# A nanobody against ribosomal protein S7

An aspartate at the end of a helix is the landmark of this site on ribosomal protein S7 from Candidatus Parvarchaeum acidiphilum ARMAN-4. A short loop follows it, and neighbouring helices and a second loop complete the surface facing the binder, a 125-residue nanobody. All structures and binding outcomes described here are computed, not measured.

Target sequence: MNIVERLISHLMVPGHRGKKHLRTSKLMSGRFSTASNLVENAFDLISKDGLNPLQVLVKAIENSAPREEVMTLLIGGQRLAKQVDTAPIRRVDLALRWIAEGTYQLSATGKKADKALYEILTQAANNQDIAFPISKRVDTERQAASSR

Starting nanobody: QVQLVESGGGVVQTGDSLMLSCTVSGHSLSRFVAGWFRQTPRKQREFVAAILRAVGVEIYGNSVKGRFTVSRDNAKNMVYLRMNSLKPEDTAVYFCAVNSKLPGILISESEYDYWGQGTQVTVSS

The predicted pose of the binder on its target:
Amino acid sequence: MNIVERLISHLMVPGHRGKKHLRTSKLMSGRFSTASNLVENAFDLISKDGLNPLQVLVKAIENSAPREEVMTLLIGGQRLAKQVDTAPIRRVDLALRWIAEGTYQLSATGKKADKALYEILTQAANNQDIAFPISKRVDTERQAASSR
Amino acid sequence: QVQLVESGGGVVQTGDSLMLSCTVSGHSLSRFVAGWFRQTPRKQREFVAAILRAVGVEIYGNSVKGRFTVSRDNAKNMVYLRMNSLKPEDTAVYFCAVNSKLPGILISESEYDYWGQGTQVTVSS
């Protein structure tokens, strides 16, 4: 699965719904088409800036991916918070997840979802902490640093 | 031939506001992503702000975030930098820059191919 298909997959998973029992195949098909159009429209806006959408996406993922995080370990029946290095595959998955979450949060303020995704991607590619995925990465790494 | 001319620099006090302007000639500003950089005597040129051309998304350097605002007026072929709550650390020569290529990232000075001469901003205590 290429990186664009992975982004679409993360945009299909709504972070606040939580009711799996009501899903149908028709609902999943509508979500895929909506998420695919969302990405296509956001990429068109990036292209209008004179930027390469794939390069922007790759840079946004790189800047949003944490290198360290907190993990809860069970040692002798006790829960201990431990700073750990984030695995490479998980780094990309977290970045994509937070890009999707940030898009959803920003669109909830009344902004159209394609414009929200466009803003998240361009801001994250330029390491702007106003973008949720960047602020989330910074917080995650800060919490890891304080658990050392 | 693209030419950039900055104006609005000067000497101000800590806490003051100042607005820099950049006049672009030779081509329509609407073709460019526009940015501001600054140079202090002891450091490499530092990214200050940039503004994208499609929707006008604004990108800021960490040291100026929340205090400076970048804007553009394509009809007048001008780029602006509004600087509020100025500090002595903001003392620098400020440069306007645009690019005509597909940039990789906007915070790198190497992505900008047209530059102005710069305008001095001095913030005293």
């Amino acid at each position: 699965m290429n990186i664009v298909e992975r982004l679409i997959s993360h945009l299909m998973v709504p972070g606040h719904r939580g009711k799996k029992h009501l899903r149908t195949s028709k609902l999943m098909s509508g979500r895929f088409s909506t998420a695919s159009n969302l990405v296509e429209n956001a990429f068109d806006l990036i292209s209008k800036d004179g930027l390469n959408p794939l390069q922007v996406l790759v840079k946004a993922i790189e800047n949003s991916a944490p290198r360290e995080e907190v993990m809860t370990l069970l040692i002798g029946g006790q829960r201990l918070a431990k700073q750990v290095d984030t695995a490479p595959i998980r780094r990309v998955d977290l970045a994509l997840r937070w890009i999707a979450e940030g898009t959803y949060q920003l669109s909830a303020t009344g902004k159209k979802a394609d414009k929200a995704l466009y803003e998240i991607l361009t801001q994250a590619a330029n390491n702007q902490d106003i973008a949720f995925p960047i602020s989330k990465r910074v917080d995650t790494e800060r919490q890891a640093a304080s658990s050392r | 031939q693209v030419q950039l001319v900055e104006s609005g620099g000067g000497v101000v006090q800590t806490g003051d506001s100042l607005m820099l302007s950049c006049t672009v000639s030779g081509h329509s500003l609407s073709r460019f992503v526009a940015g501001w950089f600054r140079q202090t005597p002891r450091k490499q040129r530092e990214f200050v702000a940039a503004i994208l051309r499609a929707v006008g998304v604004e990108i800021y350097g960490n040291s100026v975030k929340g205090r400076f605002t970048v804007s553009r007026d394509n009809a007048k072929n001008m780029v602006y930098l509004r600087m509020n709550s100025l500090k002595p650390e903001d003392t620098a020569v400020y440069f306007c820059a645009v690019n005509s290529k597909l940039p990789g990232i906007l915070i790198s000075e190497s992505e900008y191919d047209y530059w102005g001469q710069g305008t001095q901003v001095t913030v005293s205590s």

Numbering is sequential along each chain, not by an antibody scheme. At the start, the binder's CDR2 loop lies against target Asp49 and Tyr118, while its CDR3 loop reaches target Leu51, Lys59 and Asn126. Every replacement is in the binder, and each variant is built on the current lead, the best design so far.

## The turn at Asp49 and Gly50

What is the net effect of p.Pro103Gly on the starting design? A gain in binding is predicted. In CDR3, Pro103 rests against target Leu51. Glycine gives up that contact and forms a backbone-to-backbone hydrogen bond with target Gly50. Removing the proline ring frees an amide NH and loosens the chain, which may help it fit the target loop. This variant becomes the current lead.

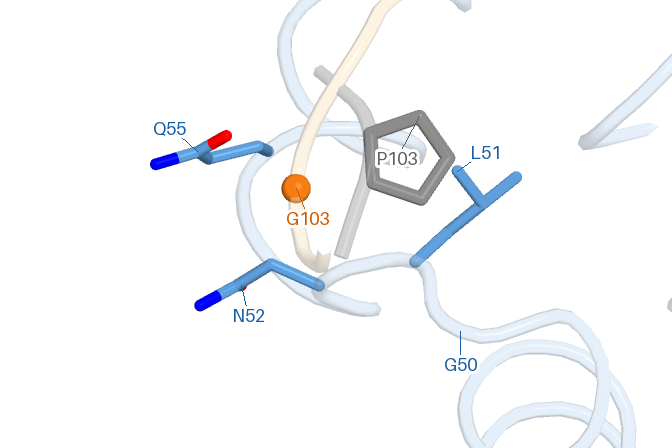
The p.Pro103Gly site, with the old binder laid onto the new pose, shows the old side chain in gray, the new residue in orange and target Gly50, Leu51, Asn52 and Gln55 in blue. Dashes in these pictures mark polar contacts in a single prediction; the text follows the consensus of the predictions, so the two can differ.

Can you order p.Ala54Pro without worrying about losing binding? No, binding is expected to drop. Ala54, in CDR2, touches target Leu45 and Lys48 and hydrogen-bonds through its backbone to Asp49. Proline merely rests against Asp49. Binder Arg53 and Leu102 also lose contact with target Lys48 and Gly50, respectively, although binder Leu106 gains packing against target Asn126. Proline has no amide hydrogen to offer a carboxylate, a likely reason for the loss. Ala54 stays.

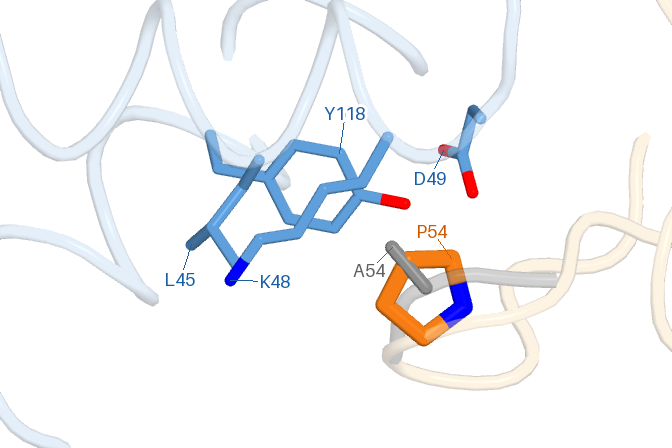
The p.Ala54Pro replacement is shown beside target Leu45, Lys48, Asp49 and Tyr118.

Is the p.Leu52Gly variant a poorer binder than the current lead? No, it is predicted to be a better one. Leu52 of CDR2 lies against target Asp49 and Thr122, whereas glycine only grazes Asp49. In exchange, binder Arg53 gains hydrogen bonds to the backbone of target Ser47 and Asp49, and Val33 of CDR1 meets target Gly50. Packing is lost between binder Arg53 and target Lys48, and between binder Val57 and target Glu119. Removing the side chain plausibly lets CDR2 settle around the helix end. Gly52 is carried forward.

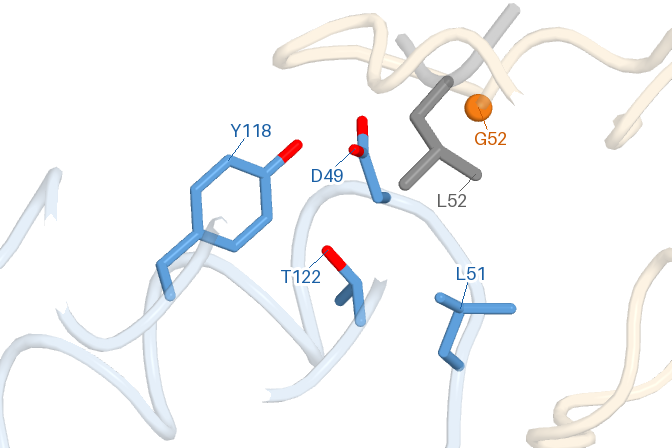
The p.Leu52Gly replacement appears with target Asp49, Leu51, Tyr118 and Thr122.

Would p.Gly56Val together with p.Gly103Ser make a stronger or a weaker candidate? Much weaker, according to the prediction. The backbone of binder Gly56 hydrogen-bonds to target Asp49, while valine only brushes Asp49 and Tyr118. Binder Gly103, by now just skimming target Asn52 and Gln55, becomes a serine that shares a backbone hydrogen bond with Asn52. Elsewhere, binder Val33 leaves target Gly50, and binder Arg53 and Ala54 lose their bonds to the backbone of target Ser47 and Lys48. A branched residue may distort the CDR2 turn, but the two replacements cannot be judged separately. Neither is kept.

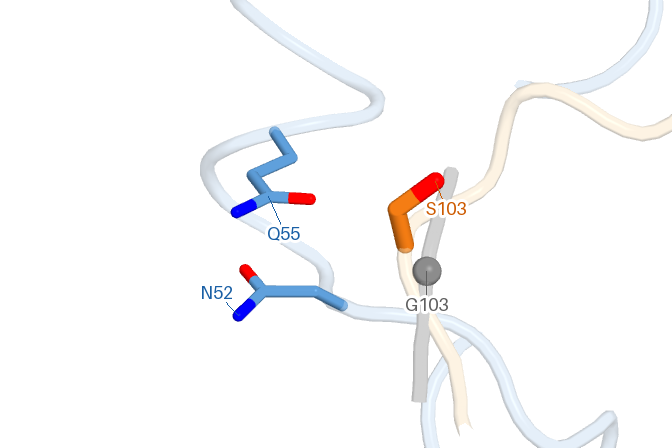
The p.Gly103Ser replacement is drawn with target Asn52 and Gln55.

## The CDR2 tip and the Asn126 contact

Is p.Val55Asn worth making? Probably not, as binding is predicted to fall sharply. Binder Val55 nestles among target Leu45, Asp49 and Tyr118. Asparagine keeps the packing and backbone bond with Asp49 and adds a hydrogen bond to the Leu45 backbone, but no longer packs against Leu45 or Tyr118. Binder Gly104 also loses its bond to target Asn126. A polar amide seems a poor substitute for a hydrocarbon on this greasy patch. Val55 stays.

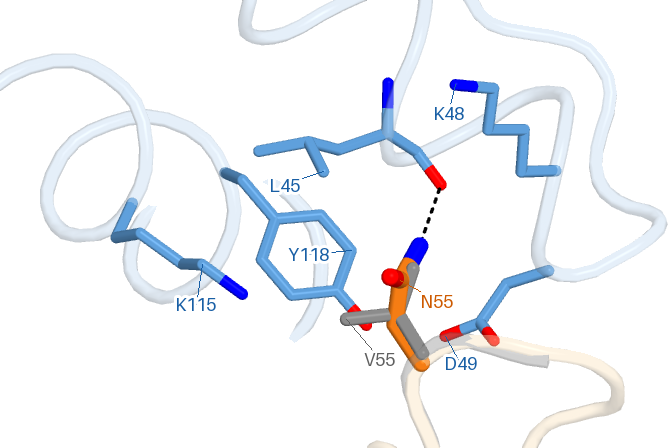
The p.Val55Asn replacement is shown among target Leu45, Lys48, Asp49, Lys115 and Tyr118.

Is binding increased, decreased or unchanged by p.Gly56Ser with p.Ile107Phe? Greatly decreased, in the prediction. In the current lead, binder Gly56 bonds through its backbone to target Asp49, and Ile107 of CDR3 both leans on target Asn126 and makes a backbone hydrogen bond to it. The variant cannot be placed reliably on the target, so there are no new contacts to explain the loss or to show which replacement is responsible. Both are dropped.

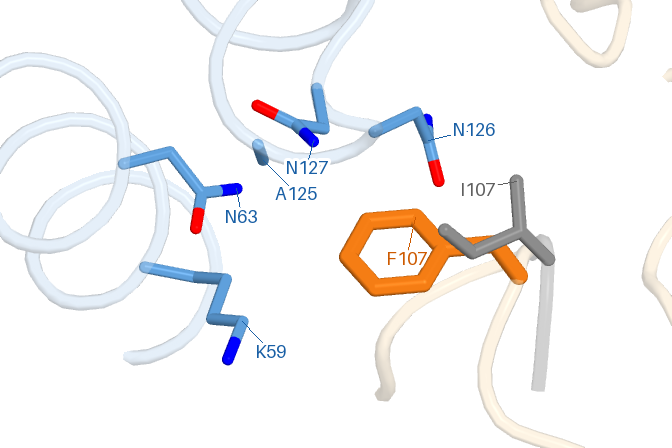
The p.Ile107Phe replacement appears with target Lys59, Asn63, Ala125, Asn126 and Asn127.

What does p.Leu106Thr do to binding overall? A large net loss is computed. Leu106 of CDR3 touches both target Leu51 and Asn126, with a backbone hydrogen bond to the latter. The threonine variant has no dependable bound arrangement. Perhaps the shorter, more polar side chain cannot bridge these two parts of the site, though that inference rests on the old contacts alone. Leu106 is retained.

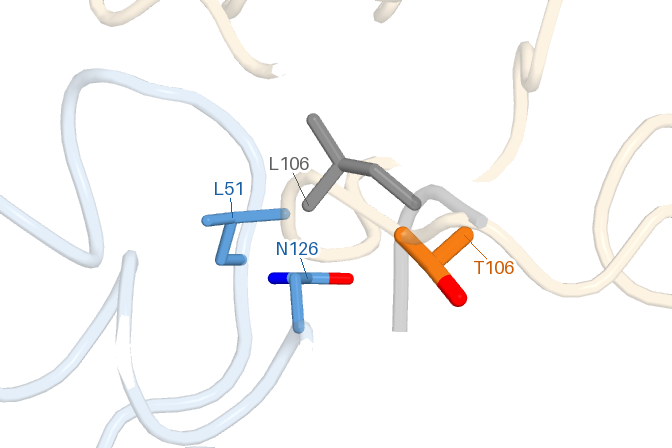
The p.Leu106Thr variant is laid onto the earlier design's pose beside target Leu51 and Asn126.

Could p.Val55Phe be ordered with no fear for binding? No, the prediction is a drop. Like valine, binder Phe55 contacts target Leu45 and Tyr118 and keeps the backbone bond to Asp49, but it stops packing against that aspartate. Its neighbours lose contacts too: binder Arg53 parts from target Gly50, and binder Ala54 and Gly56 lose backbone bonds to target Lys48 and Asp49, respectively. The ring apparently suits the patch better than asparagine does, yet is bulky enough to disturb the turn. The current lead is unchanged.

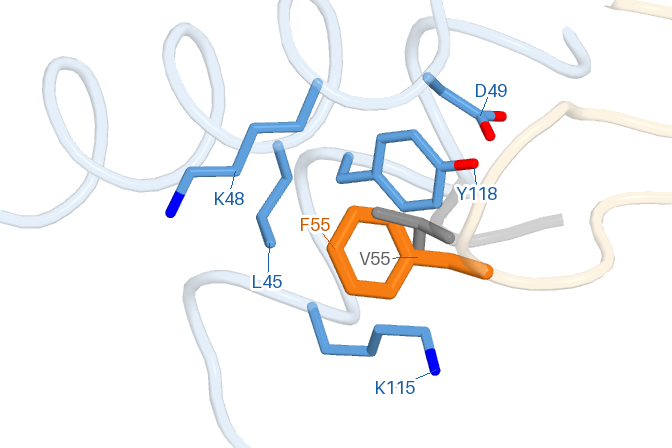
The p.Val55Phe replacement is drawn with target Leu45, Lys48, Asp49, Lys115 and Tyr118.

Does p.Ala54Asn give a poorer binder than the current lead? Yes, a poorer one is predicted. Binder Asn54 preserves alanine's packing against target Lys48 and its backbone bond to Asp49. It still bonds to the Lys48 backbone, though no longer through its own main chain, and the bond from binder Gly104 to target Asn126 disappears. These modest shifts do not clearly explain the result. Alanine remains.

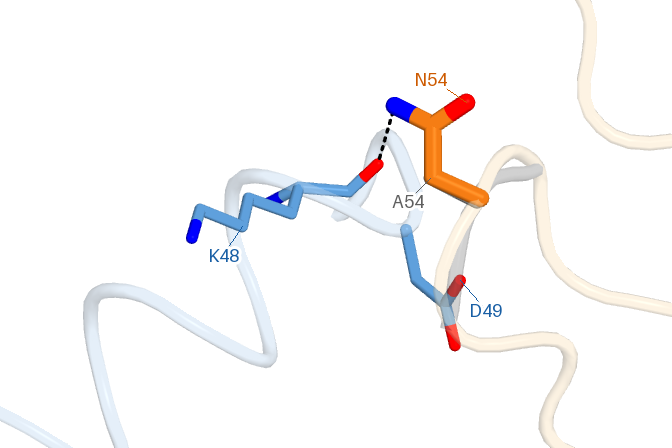
The p.Ala54Asn replacement is shown beside target Lys48 and Asp49.

## The helix face from Tyr118 to Asn126

Is p.Val57Tyr a stronger or a weaker candidate? Far weaker, as modelled. Val57 of CDR2 makes backbone hydrogen bonds to target Asp49 and Tyr118. With tyrosine, no trustworthy pose emerges. A large ring may not fit where the main chain approaches the target so closely, but there are no new contacts to confirm this. The variant is set aside.

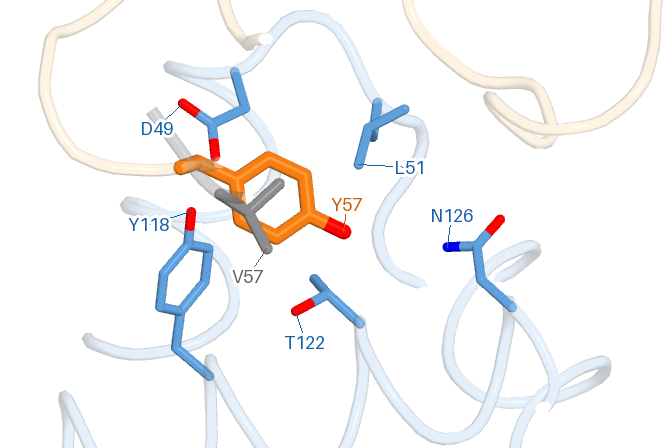
The p.Val57Tyr replacement appears among target Asp49, Leu51, Tyr118, Thr122 and Asn126.

Would p.Ile59Phe be worth a try? Probably not, since a steep fall in binding is predicted. Ile59, at the end of CDR2, lies against target Gln123, Asn126 and Gln128, showing that polar residues can also offer a packing surface. The phenylalanine variant finds no convincing position on the target, possibly because a rigid ring matches that surface poorly. Ile59 stays.

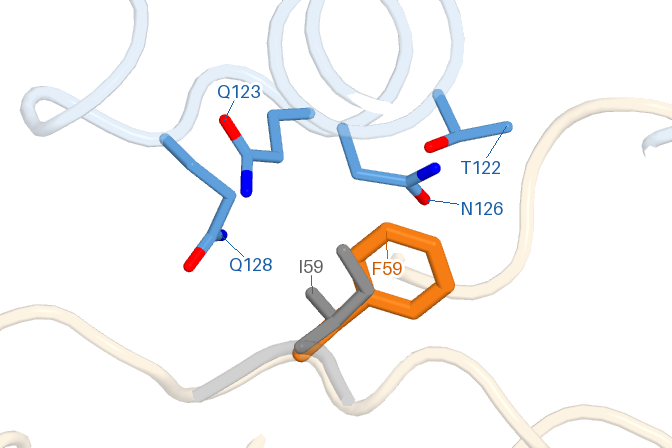
The p.Ile59Phe replacement is drawn with target Thr122, Gln123, Asn126 and Gln128.

Does p.Ile59Ala leave binding increased, decreased or unchanged? Predicted binding is greatly decreased. The nanobody adopts a different pose, in which its Ala59 touches target Phe32 instead of Gln123, Asn126 and Gln128. Since both a larger and a smaller side chain fare badly, isoleucine's size and shape probably help hold the binder in place. It is kept again.

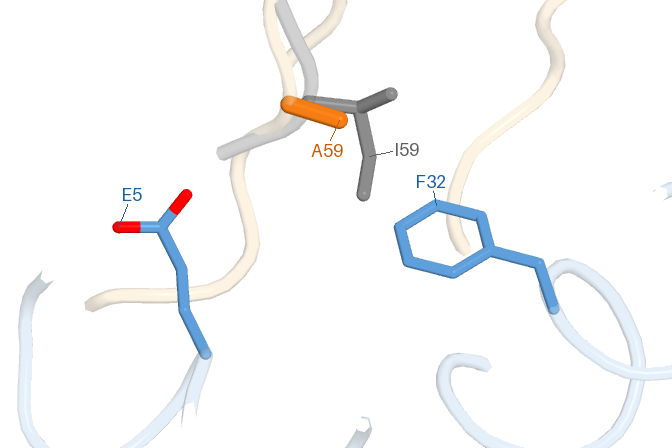
The p.Ile59Ala site is shown with target Glu5 and Phe32, the old binder laid onto the new pose.

What is the net effect of altering the current lead by p.Val57Ile? A computed gain in binding. Binder Ile57 keeps valine's backbone bonds to target Asp49 and Tyr118 and adds packing against Tyr118 and Thr122. One extra carbon seems enough to reach the helix while preserving valine's branched shape and avoiding tyrosine's bulk. This variant becomes the current lead.

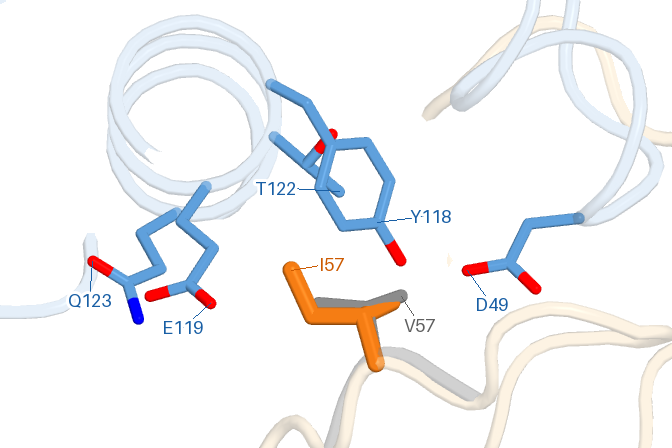
The p.Val57Ile replacement appears with target Asp49, Tyr118, Glu119, Thr122 and Gln123.

## The surface from Gly50 to Lys59

Can you order p.Ser100Arg with p.Ile105Leu and not worry about binding? Yes, binding is expected to improve. Both lie in CDR3. Residue 100 makes only glancing contact with target Gly50 as either serine or arginine, and residue 105 rests against target Lys59 as either isoleucine or leucine. The contacts therefore do not explain the gain, and neither replacement can claim it alone. Both are carried forward.

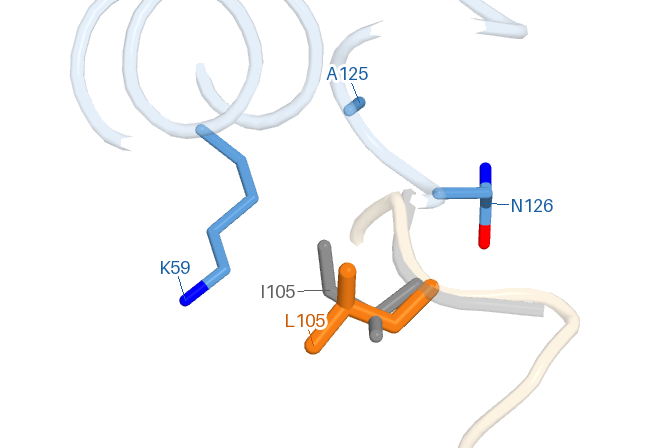
The p.Ile105Leu replacement is shown beside target Lys59, Ala125 and Asn126.

Is the variant combining p.Ile57Phe and p.Leu102Ile a poorer binder? Yes, it is predicted to be far poorer. In the current lead, binder Ile57 sits against target Tyr118 and Thr122, while binder Leu102 touches target Leu51 and pairs its backbone with those of Gly50 and Asn52. The variant's placement is too uncertain to give contacts. Trouble with a ring at binder position 57 would echo the tyrosine result, but branching closer to the backbone at 102 could also matter. Neither is adopted.

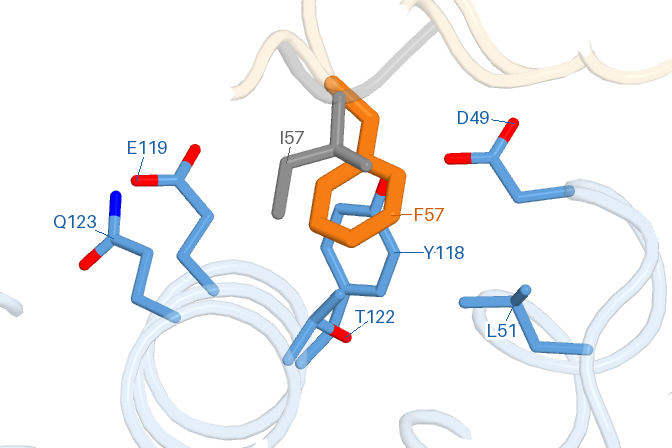
The variant carrying p.Ile57Phe is laid onto the earlier design's pose near target Asp49, Leu51, Tyr118 and Thr122.

## The whole interface

The best design overall carries p.Leu52Gly, p.Val57Ile, p.Ser100Arg, p.Pro103Gly and p.Ile105Leu. It is predicted to bind far better than the start, and its interface is modelled with confidence.

Final nanobody: QVQLVESGGGVVQTGDSLMLSCTVSGHSLSRFVAGWFRQTPRKQREFVAAIGRAVGIEIYGNSVKGRFTVSRDNAKNMVYLRMNSLKPEDTAVYFCAVNRKLGGLLISESEYDYWGQGTQVTVSS

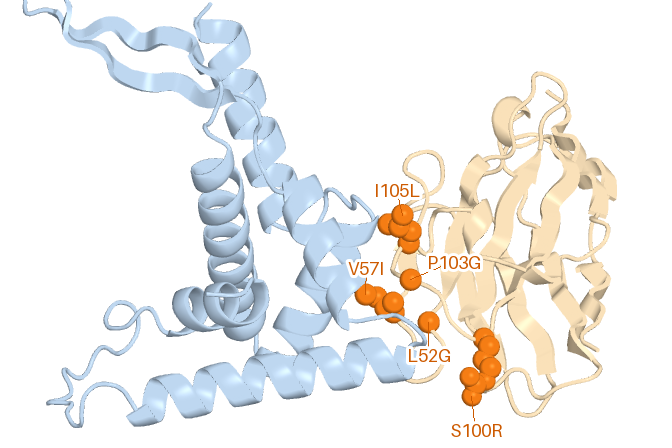
The final complex shows the target in pale blue and the binder in pale orange, with side chains that differ from the start as orange spheres.

The predictions favor a binder that meets this target largely with its backbone. Binder residues 53 to 57 surround target Asp49 with hydrogen bonds, binder 102 and 103 pair with the target loop from Gly50 to Asn52, and binder 104, 106 and 107 bond to target Asn126. From the framework, Tyr60 adds a backbone bond to target Gln128, and Lys65 a salt bridge to target Asp129.

Within the binder, small residues appear to allow this close approach: glycine at 52 and 103, and alanine at 54. Aliphatic side chains of matching size are favored for packing: valine at 55, isoleucine at 57 and 59, and leucine at 106. Support for Gly56, Arg100, Leu102, Leu105 and Ile107 comes only from paired replacements, so it is less certain.

The predictions argue against aromatic rings at binder positions 55, 57 and 59, the polar replacements tried at 55 and 106, shrinking 59 to alanine, and proline or asparagine at 54. They favor added packing that leaves the backbone bonds around target Asp49 intact.